# Mutating a helical minibinder against PEG10

A surface that mixes hydrophobic and acidic side chains poses a double problem: a binder must cover the nonpolar groups while leaving the charges with water or a suitable partner. Such a site occurs on the retrotransposon-derived protein PEG10 from Zancudomyces culisetae, here the target of a 93-residue minibinder.

The target sequence, possibly a single domain: MGETEPKTPEIEKFSGAAEQFVPFMAQIRRQFWAKSDAFPTEKKKIAFISAHFSGHAATWFDDIIESEAQLPETAPKLLSSYEML

The starting binder: SELASRIGRRLRRLVKKYISSKEDDPELREEVIKAAERAIELLETDPSIGPFEKFMFVFTLKLLAIALEYAGMKKEAAFIRKKAERIREELKN

Co-folded model of the target and the binder:
């Protein structure tokens, strides 16, 4: 291999493969544990997760976010905590 | 599966449309409830649905149940919520 590769660990984006979902979420969880100062709010955690979806997975999650935002303000928010997912 | 994908897209589209509606539309409300019932039946009978799809179906159904409860459709909301919660618990195991 004659080229320099990036050394930065990155979470591979999730596009919908069933067998990769559990490992994907485990990688996300490890980031929250390791870099807790970077994720002071649940909204930042959810934004981080959504940024690592691609393809049809991203479309589905974005629709959920939009729909929850349209609910009355007094309605319970399912996306208020990553742990409630 | 292609069937699960089509049912999921229809459910998602109808739930989004229903929640964003400014007016009570009985035909739309009935249509989204039927789509939810079909999605629940699929989740209960199709073992090929992966954990991500099940999670997204469950989440979409919970959003609908909240919207239906606020619309006064408490029996329908309770049915959908209970089914979604049961399926979610099965994912944890």
């Amino acid at each position: 291999m004659g080229e320099t590769e990036p050394k930065t660990p990155e979470i591979e984006k999730f596009s919908g493969a069933a067998e990769q979902f559990v490992p994907f979420m485990a990688q996300i969880r490890r980031q929250f544990w390791a870099k807790s100062d970077a994720f002071p709010t649940e909204k930042k955690k959810i934004a981080f997760i959504s940024a690592h979806f691609s393809g049809h997975a991203a479309t589905w999650f974005d629709d959920i976010i939009e729909s929850e935002a349209q609910l009355p303000e007094t309605a319970p928010k399912l996306l208020s905590s990553y742990e409630m997912l | 599966s292609e069937l699960a994908s089509r049912i999921g897209r229809r459910l998602r589209r109808l739930v989004k449309k229903y929640i964003s509606s400014k007016e009570d539309d009985p035909e739309l409300r009935e249509e989204v409830i039927k789509a939810a019932e079909r999605a629940i039946e699929l989740l209960e009978t199709d073992p090929s649905i992966g954990p991500f799809e099940k999670f997204m179906f469950v989440f979409t159904l919970k959003l609908l149940a909240i919207a239906l409860e606020y619309a006064g459709m408490k029996k329908e909301a309770a049915f959908i919520r209970k089914k979604a919660e049961r399926i979610r618990e099965e994912l944890k195991n």

The binder's third helix lies along a mostly nonpolar stretch of the target, while its first helix brings basic side chains to target D63 and E66. All structures and binding effects are computed by a model, not measured. Each trial mutates the baseline, meaning the best design so far.

## Trial 1: M56V

Binder M56, in helix 3, rests against target W60 and I64. The model predicts essentially unaltered binding for M56V, and the baseline stays. Valine keeps the W60 contact but no longer reaches I64, so a shorter nonpolar side chain appears sufficient.

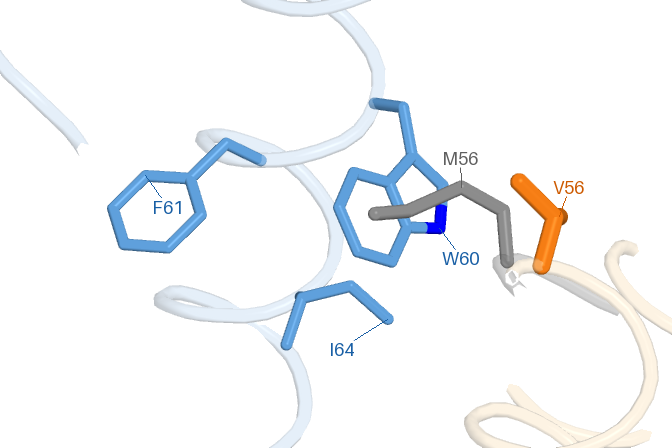
M56V with target W60, F61 and I64, showing the old side chain in gray, the new one in orange and target residues in blue. Throughout, dashed lines are the polar contacts of just the one model drawn; the discussion ignores those that don't recur across predictions.

## Trial 2: I66K

Farther along helix 3, binder I66 touches target L71, P76 and L78. I66K probably makes no difference to predicted binding and is not kept. Lysine still meets L71 and forms a salt bridge with target E68, which may offset the lost packing.

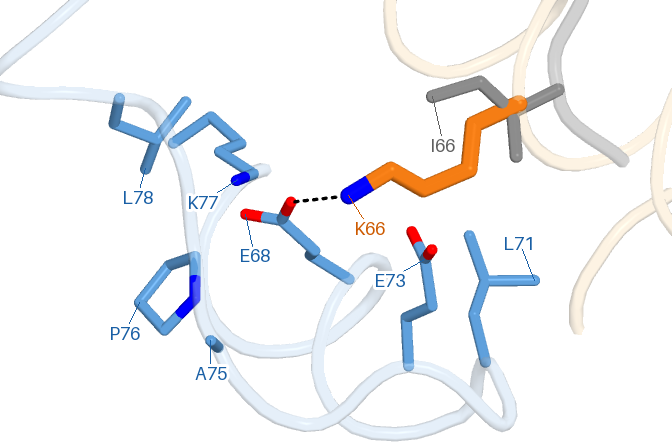
I66K with target E68, L71, E73, A75, P76, K77 and L78.

## Trial 3: K16E and Y70R

Binder K16, in helix 1, forms salt bridges with target D63 and E66. Binder Y70, in helix 3, lies against target P72 and A75 and hydrogen-bonds to T74. Variant K16E/Y70R behaves in the model as a severely compromised binder and is discarded.

No reliable bound arrangement emerges. Repulsion between acids and a charge on a nonpolar patch are both plausible causes, but they cannot be separated here.

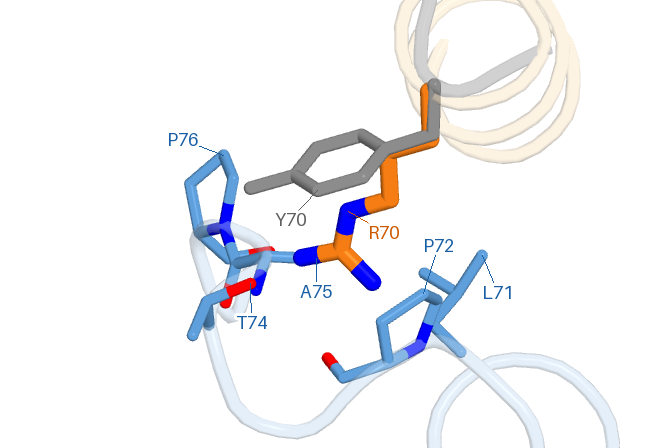
Y70R laid onto the earlier design's pose, with target L71, P72, T74, A75 and P76.

## Trial 4: K16E and I19G

This trial reverses the same salt-bridging charge and removes the side chain of binder I19, which contacts target S67, Q70 and L71 from helix 1. The binder carrying K16E/I19G is predicted to underperform the baseline and is dropped.

Glutamate settles against S67 and Q70 instead of the target's acids, and glycine only grazes Q70 and L71. Lost charge pairing, lost packing and glycine's low helix propensity could all contribute.

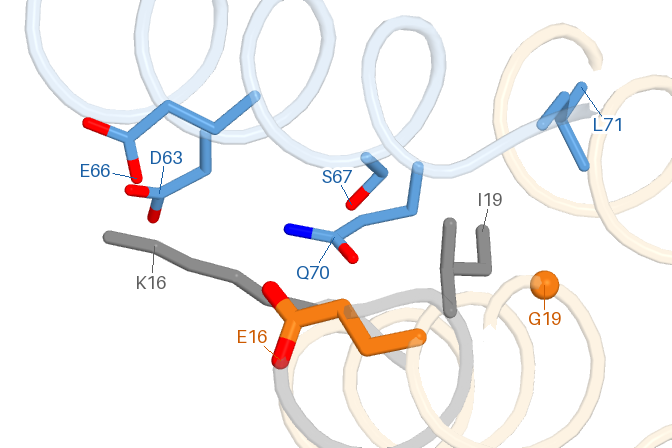
K16E and I19G with target D63, E66, S67, Q70 and L71.

## Trial 5: M56Y

Tyrosine replaces the binder methionine that meets target W60 and I64. The model predicts impaired binding for M56Y, so methionine stays. The variant cannot be placed with confidence. Since valine is tolerated, the likely difficulty is fitting a large, rigid ring with a polar tip.

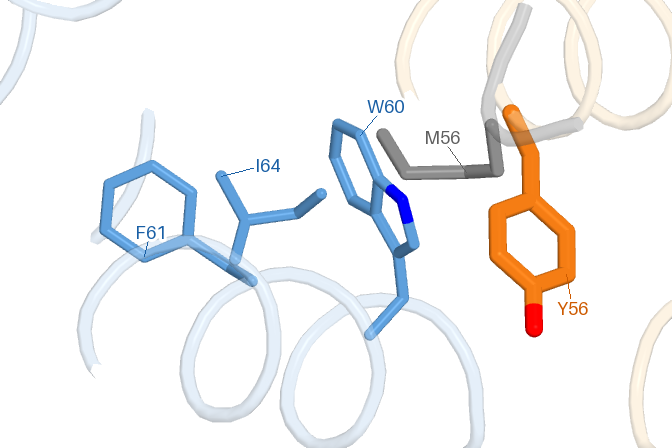
M56Y with target W60, F61 and I64.

## Trial 6: K16S and I66Y

Binder K16 pairs with target D63 and E66, while binder I66 sits among target L71, P76 and L78. K16S/I66Y probably impairs binding, by the model's estimate, and is set aside. Its geometry is uncertain. Serine cannot form the salt bridges and tyrosine may crowd its neighbors, so either could be responsible.

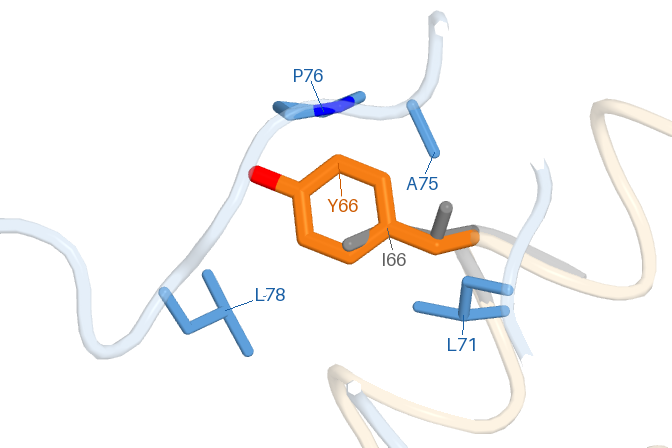
I66Y laid onto the earlier design's pose, with target L71, A75, P76 and L78.

## Trial 7: R12K and G50S

Binder R12, in helix 1, leans on target W60 and forms a salt bridge with D63. Binder G50, in the loop before helix 3, brushes target A18. Variant R12K/G50S is modelled as about equivalent to the baseline, which stands.

Lysine reproduces arginine's contacts and serine remains marginal, suggesting that the relevant chemistry is conserved.

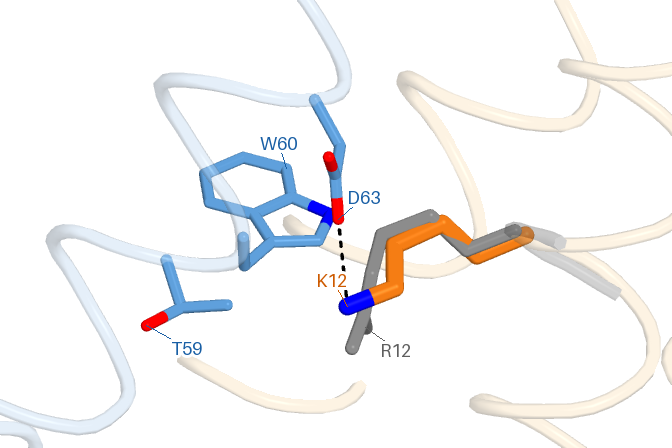
R12K with target T59, W60 and D63.

## Trial 8: L63K

Binder L63, midway along helix 3, nestles among target I64, E68 and L78. The binder carrying L63K is expected to bind less well than the baseline, and leucine is retained. The model finds no dependable placement. Although target E68 offers a possible partner, burying a charge between I64 and L78 probably costs more than pairing could return.

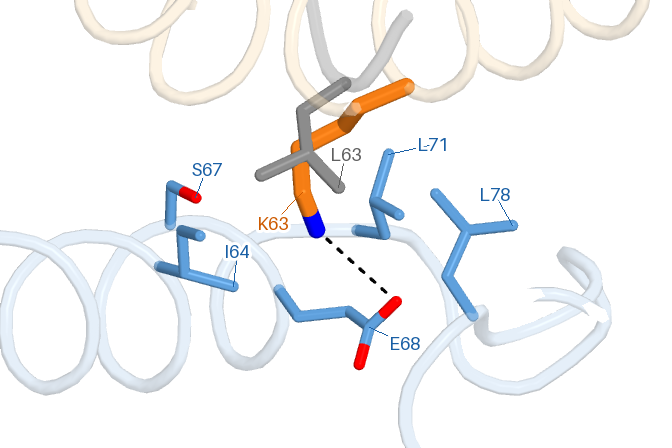
L63K with target I64, S67, E68, L71 and L78.

## Trial 9: A67L

Binder A67, one turn farther on, makes only glancing contact with target L71. The prediction for A67L is impaired binding, so alanine stays. New contacts cannot be assigned reliably, but there may be too little room for leucine. A light contact need not imply a cavity.

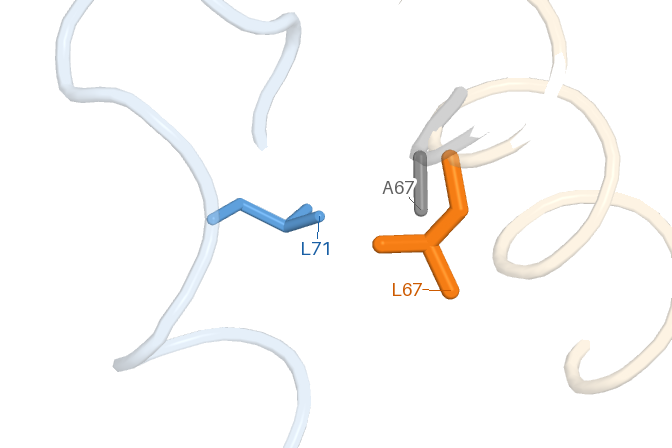
A67L with target L71.

## Trial 10: Y70F

This mutation removes only the hydroxyl of binder Y70, which covers target P72 and A75 and hydrogen-bonds to T74, including its backbone. Y70F is predicted to improve binding greatly, and the variant becomes the baseline.

Phenylalanine keeps the ring contacts and gives up the hydrogen bonds. Elsewhere, binder T60 gains a hydrogen bond to target W60, and binder F59 and R88 engage target E83, while contacts with target L85 are lost. The hydroxyl's bonds may not repay the cost of taking it out of water, or they may hold the helix in a less favorable position.

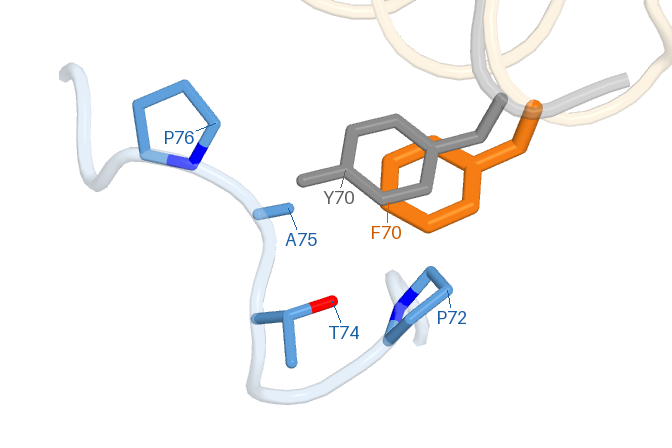
Y70F with target P72, T74, A75 and P76.

## Trial 11: G50P

In the new baseline, binder loop residue G50 has no stable contact with the target. Variant G50P behaves in the model as a compromised binder and is not adopted.

Proline packs against target A18, but binder R12 loses its hold on target W60 and D63. Because serine was tolerated earlier, proline's rigid backbone is the likely cause, perhaps shifting how the helices sit.

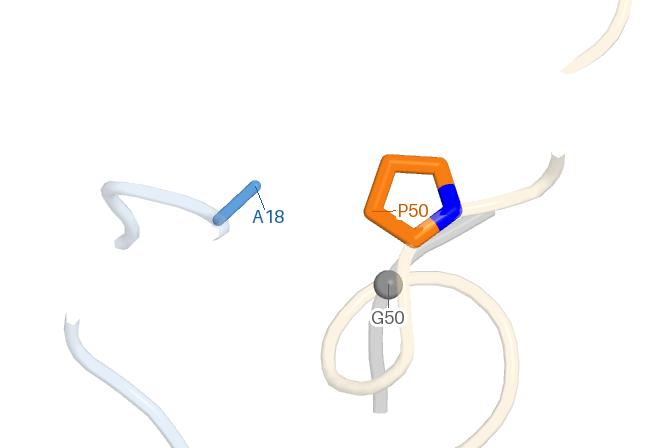
G50P with target A18.

## Trial 12: G8L and F70Y

Binder G8, in helix 1, skims target W60, and binder F70 covers target P72 and A75. The binder carrying G8L/F70Y falls short of the baseline in predicted binding and is dropped.

Leucine finds no steady partner. Tyrosine regains a hydrogen bond to the target T74 backbone, while binder F59 loses target E83. The result agrees with the earlier preference for phenylalanine, although G8L may also contribute.

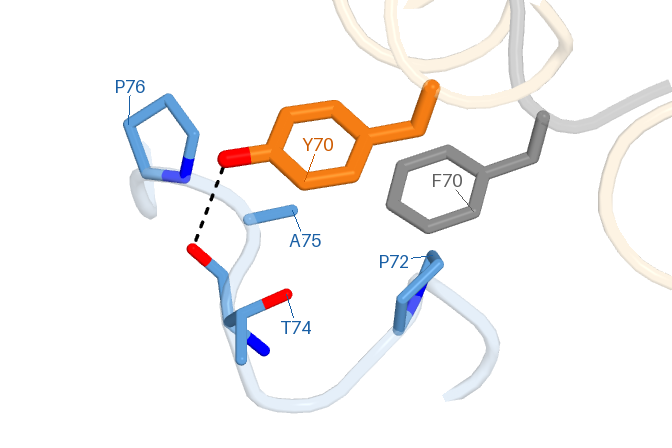
F70Y with target P72, T74, A75 and P76.

## Trial 13: G8L and I66V

The same glycine replacement near target W60 now accompanies a shortening of binder I66, which touches target L71, P76 and L78. The model predicts strongly impaired binding for G8L/I66V, and neither mutation is kept.

Valine no longer reaches L78, leucine again lacks a stable contact, and binder F52 loses target F53. Lysine at position 66 also gave up L78 but gained a salt bridge, a compensation that valine lacks. Still, neither mutation is tested alone.

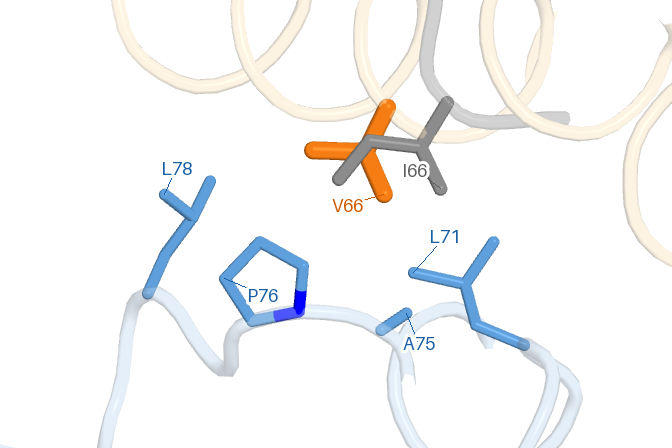
I66V with target L71, A75, P76 and L78.

## Trial 14: I19W

Binder I19 fits against target S67, Q70 and L71. According to the model, I19W probably weakens binding severely, so the baseline holds. No trustworthy complex results, and a reasonable inference is that the indole ring is too bulky for this space.

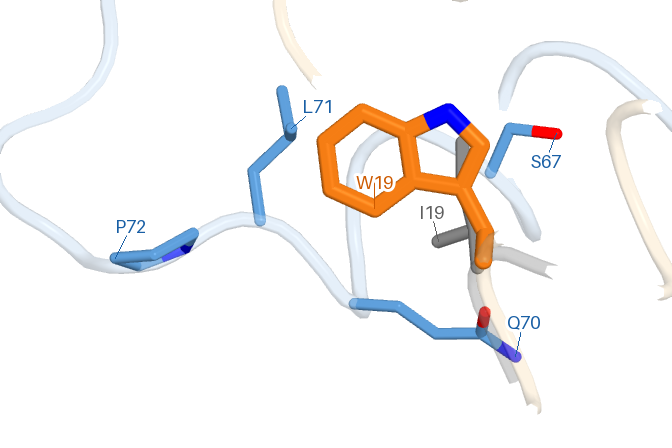
I19W with target S67, Q70, L71 and P72.

## Trial 15: I19Q

Glutamine puts a polar side chain, nearer in size to binder I19, beside the same three target residues. Variant I19Q is computed to be a much poorer binder and is rejected.

It touches target S67 and L71 and hydrogen-bonds to the S67 backbone, but loses Q70. That bond apparently cannot replace isoleucine's compact nonpolar packing.

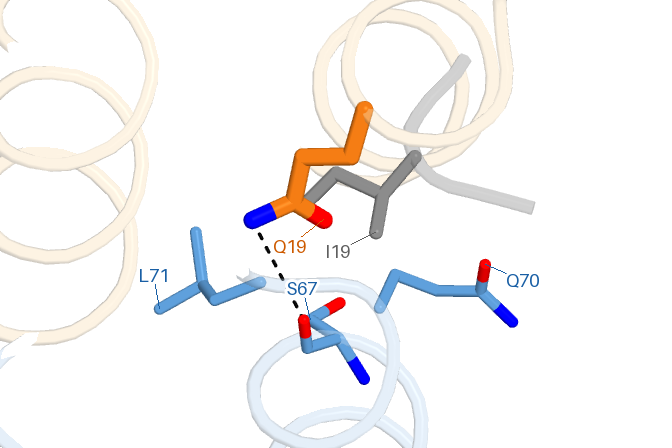
I19Q with target S67, Q70 and L71.

## Trial 16: S20A and F55I

Binder S20, in helix 1, lightly touches target Q70, while binder F55, in helix 3, lies against target F21 and M84. The binder carrying S20A/F55I is predicted to outperform the baseline by a wide margin, and both mutations are carried forward.

Alanine remains peripheral, and isoleucine contacts target F21 and L85. Binder K22 gains a hydrogen bond to the target Q70 backbone and binder E53 meets target W60, although contacts with target E83 disappear. Alanine may stabilize helix 1 and isoleucine may let helix 3 seat better, but the credit belongs to the pair.

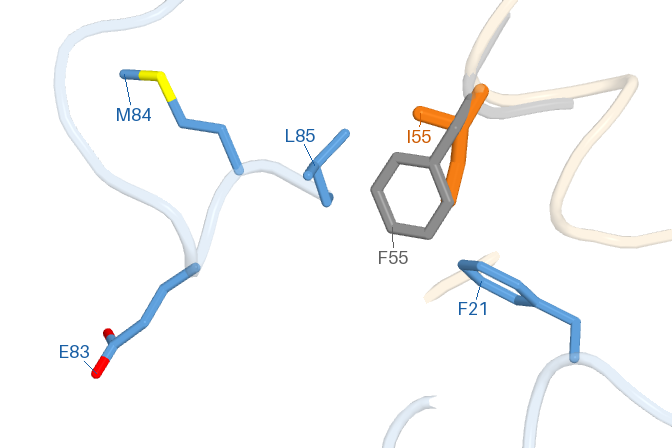
F55I with target F21, E83, M84 and L85.

## S20A, F55I and Y70F together

The best design overall carries these three mutations and is predicted to bind far better than the starting binder.

Its sequence: SELASRIGRRLRRLVKKYIASKEDDPELREEVIKAAERAIELLETDPSIGPFEKIMFVFTLKLLAIALEFAGMKKEAAFIRKKAERIREELKN

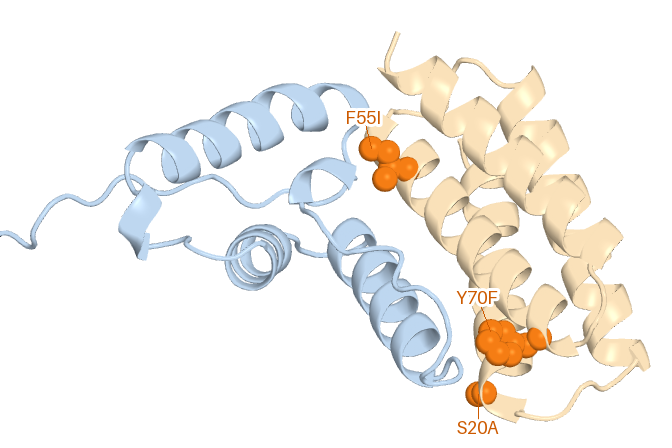
The final complex, with the target in pale blue, the binder in pale orange and side chains that differ from the start as orange spheres.

## What this target asks of a binder

The predictions favor a largely nonpolar face on helix 3. Binder F52 meets target F14, F21, F53 and A57, and binder M56, F59, L63 and I66 together cover target W60, I64, L71 and L78. Binder position 70 does better with phenylalanine than tyrosine, and isoleucine at 55 is favored together with alanine at 20. Position 56 tolerates valine, and 66 tolerates a lysine that reaches target E68.

On helix 1, the predictions favor isoleucine at 19 and are consistent with keeping positive charges at 12 and 16, opposite target D63 and E66, although position 16 is never varied alone.

They disfavor extra bulk at binder positions 19, 56 and 67, glutamine at 19, lysine at 63 and proline at 50. Leucine at 8 appears only in variants predicted to bind worse. At binder positions 19 and 70, a well-fitted nonpolar side chain is expected to serve better than one that adds a hydrogen bond.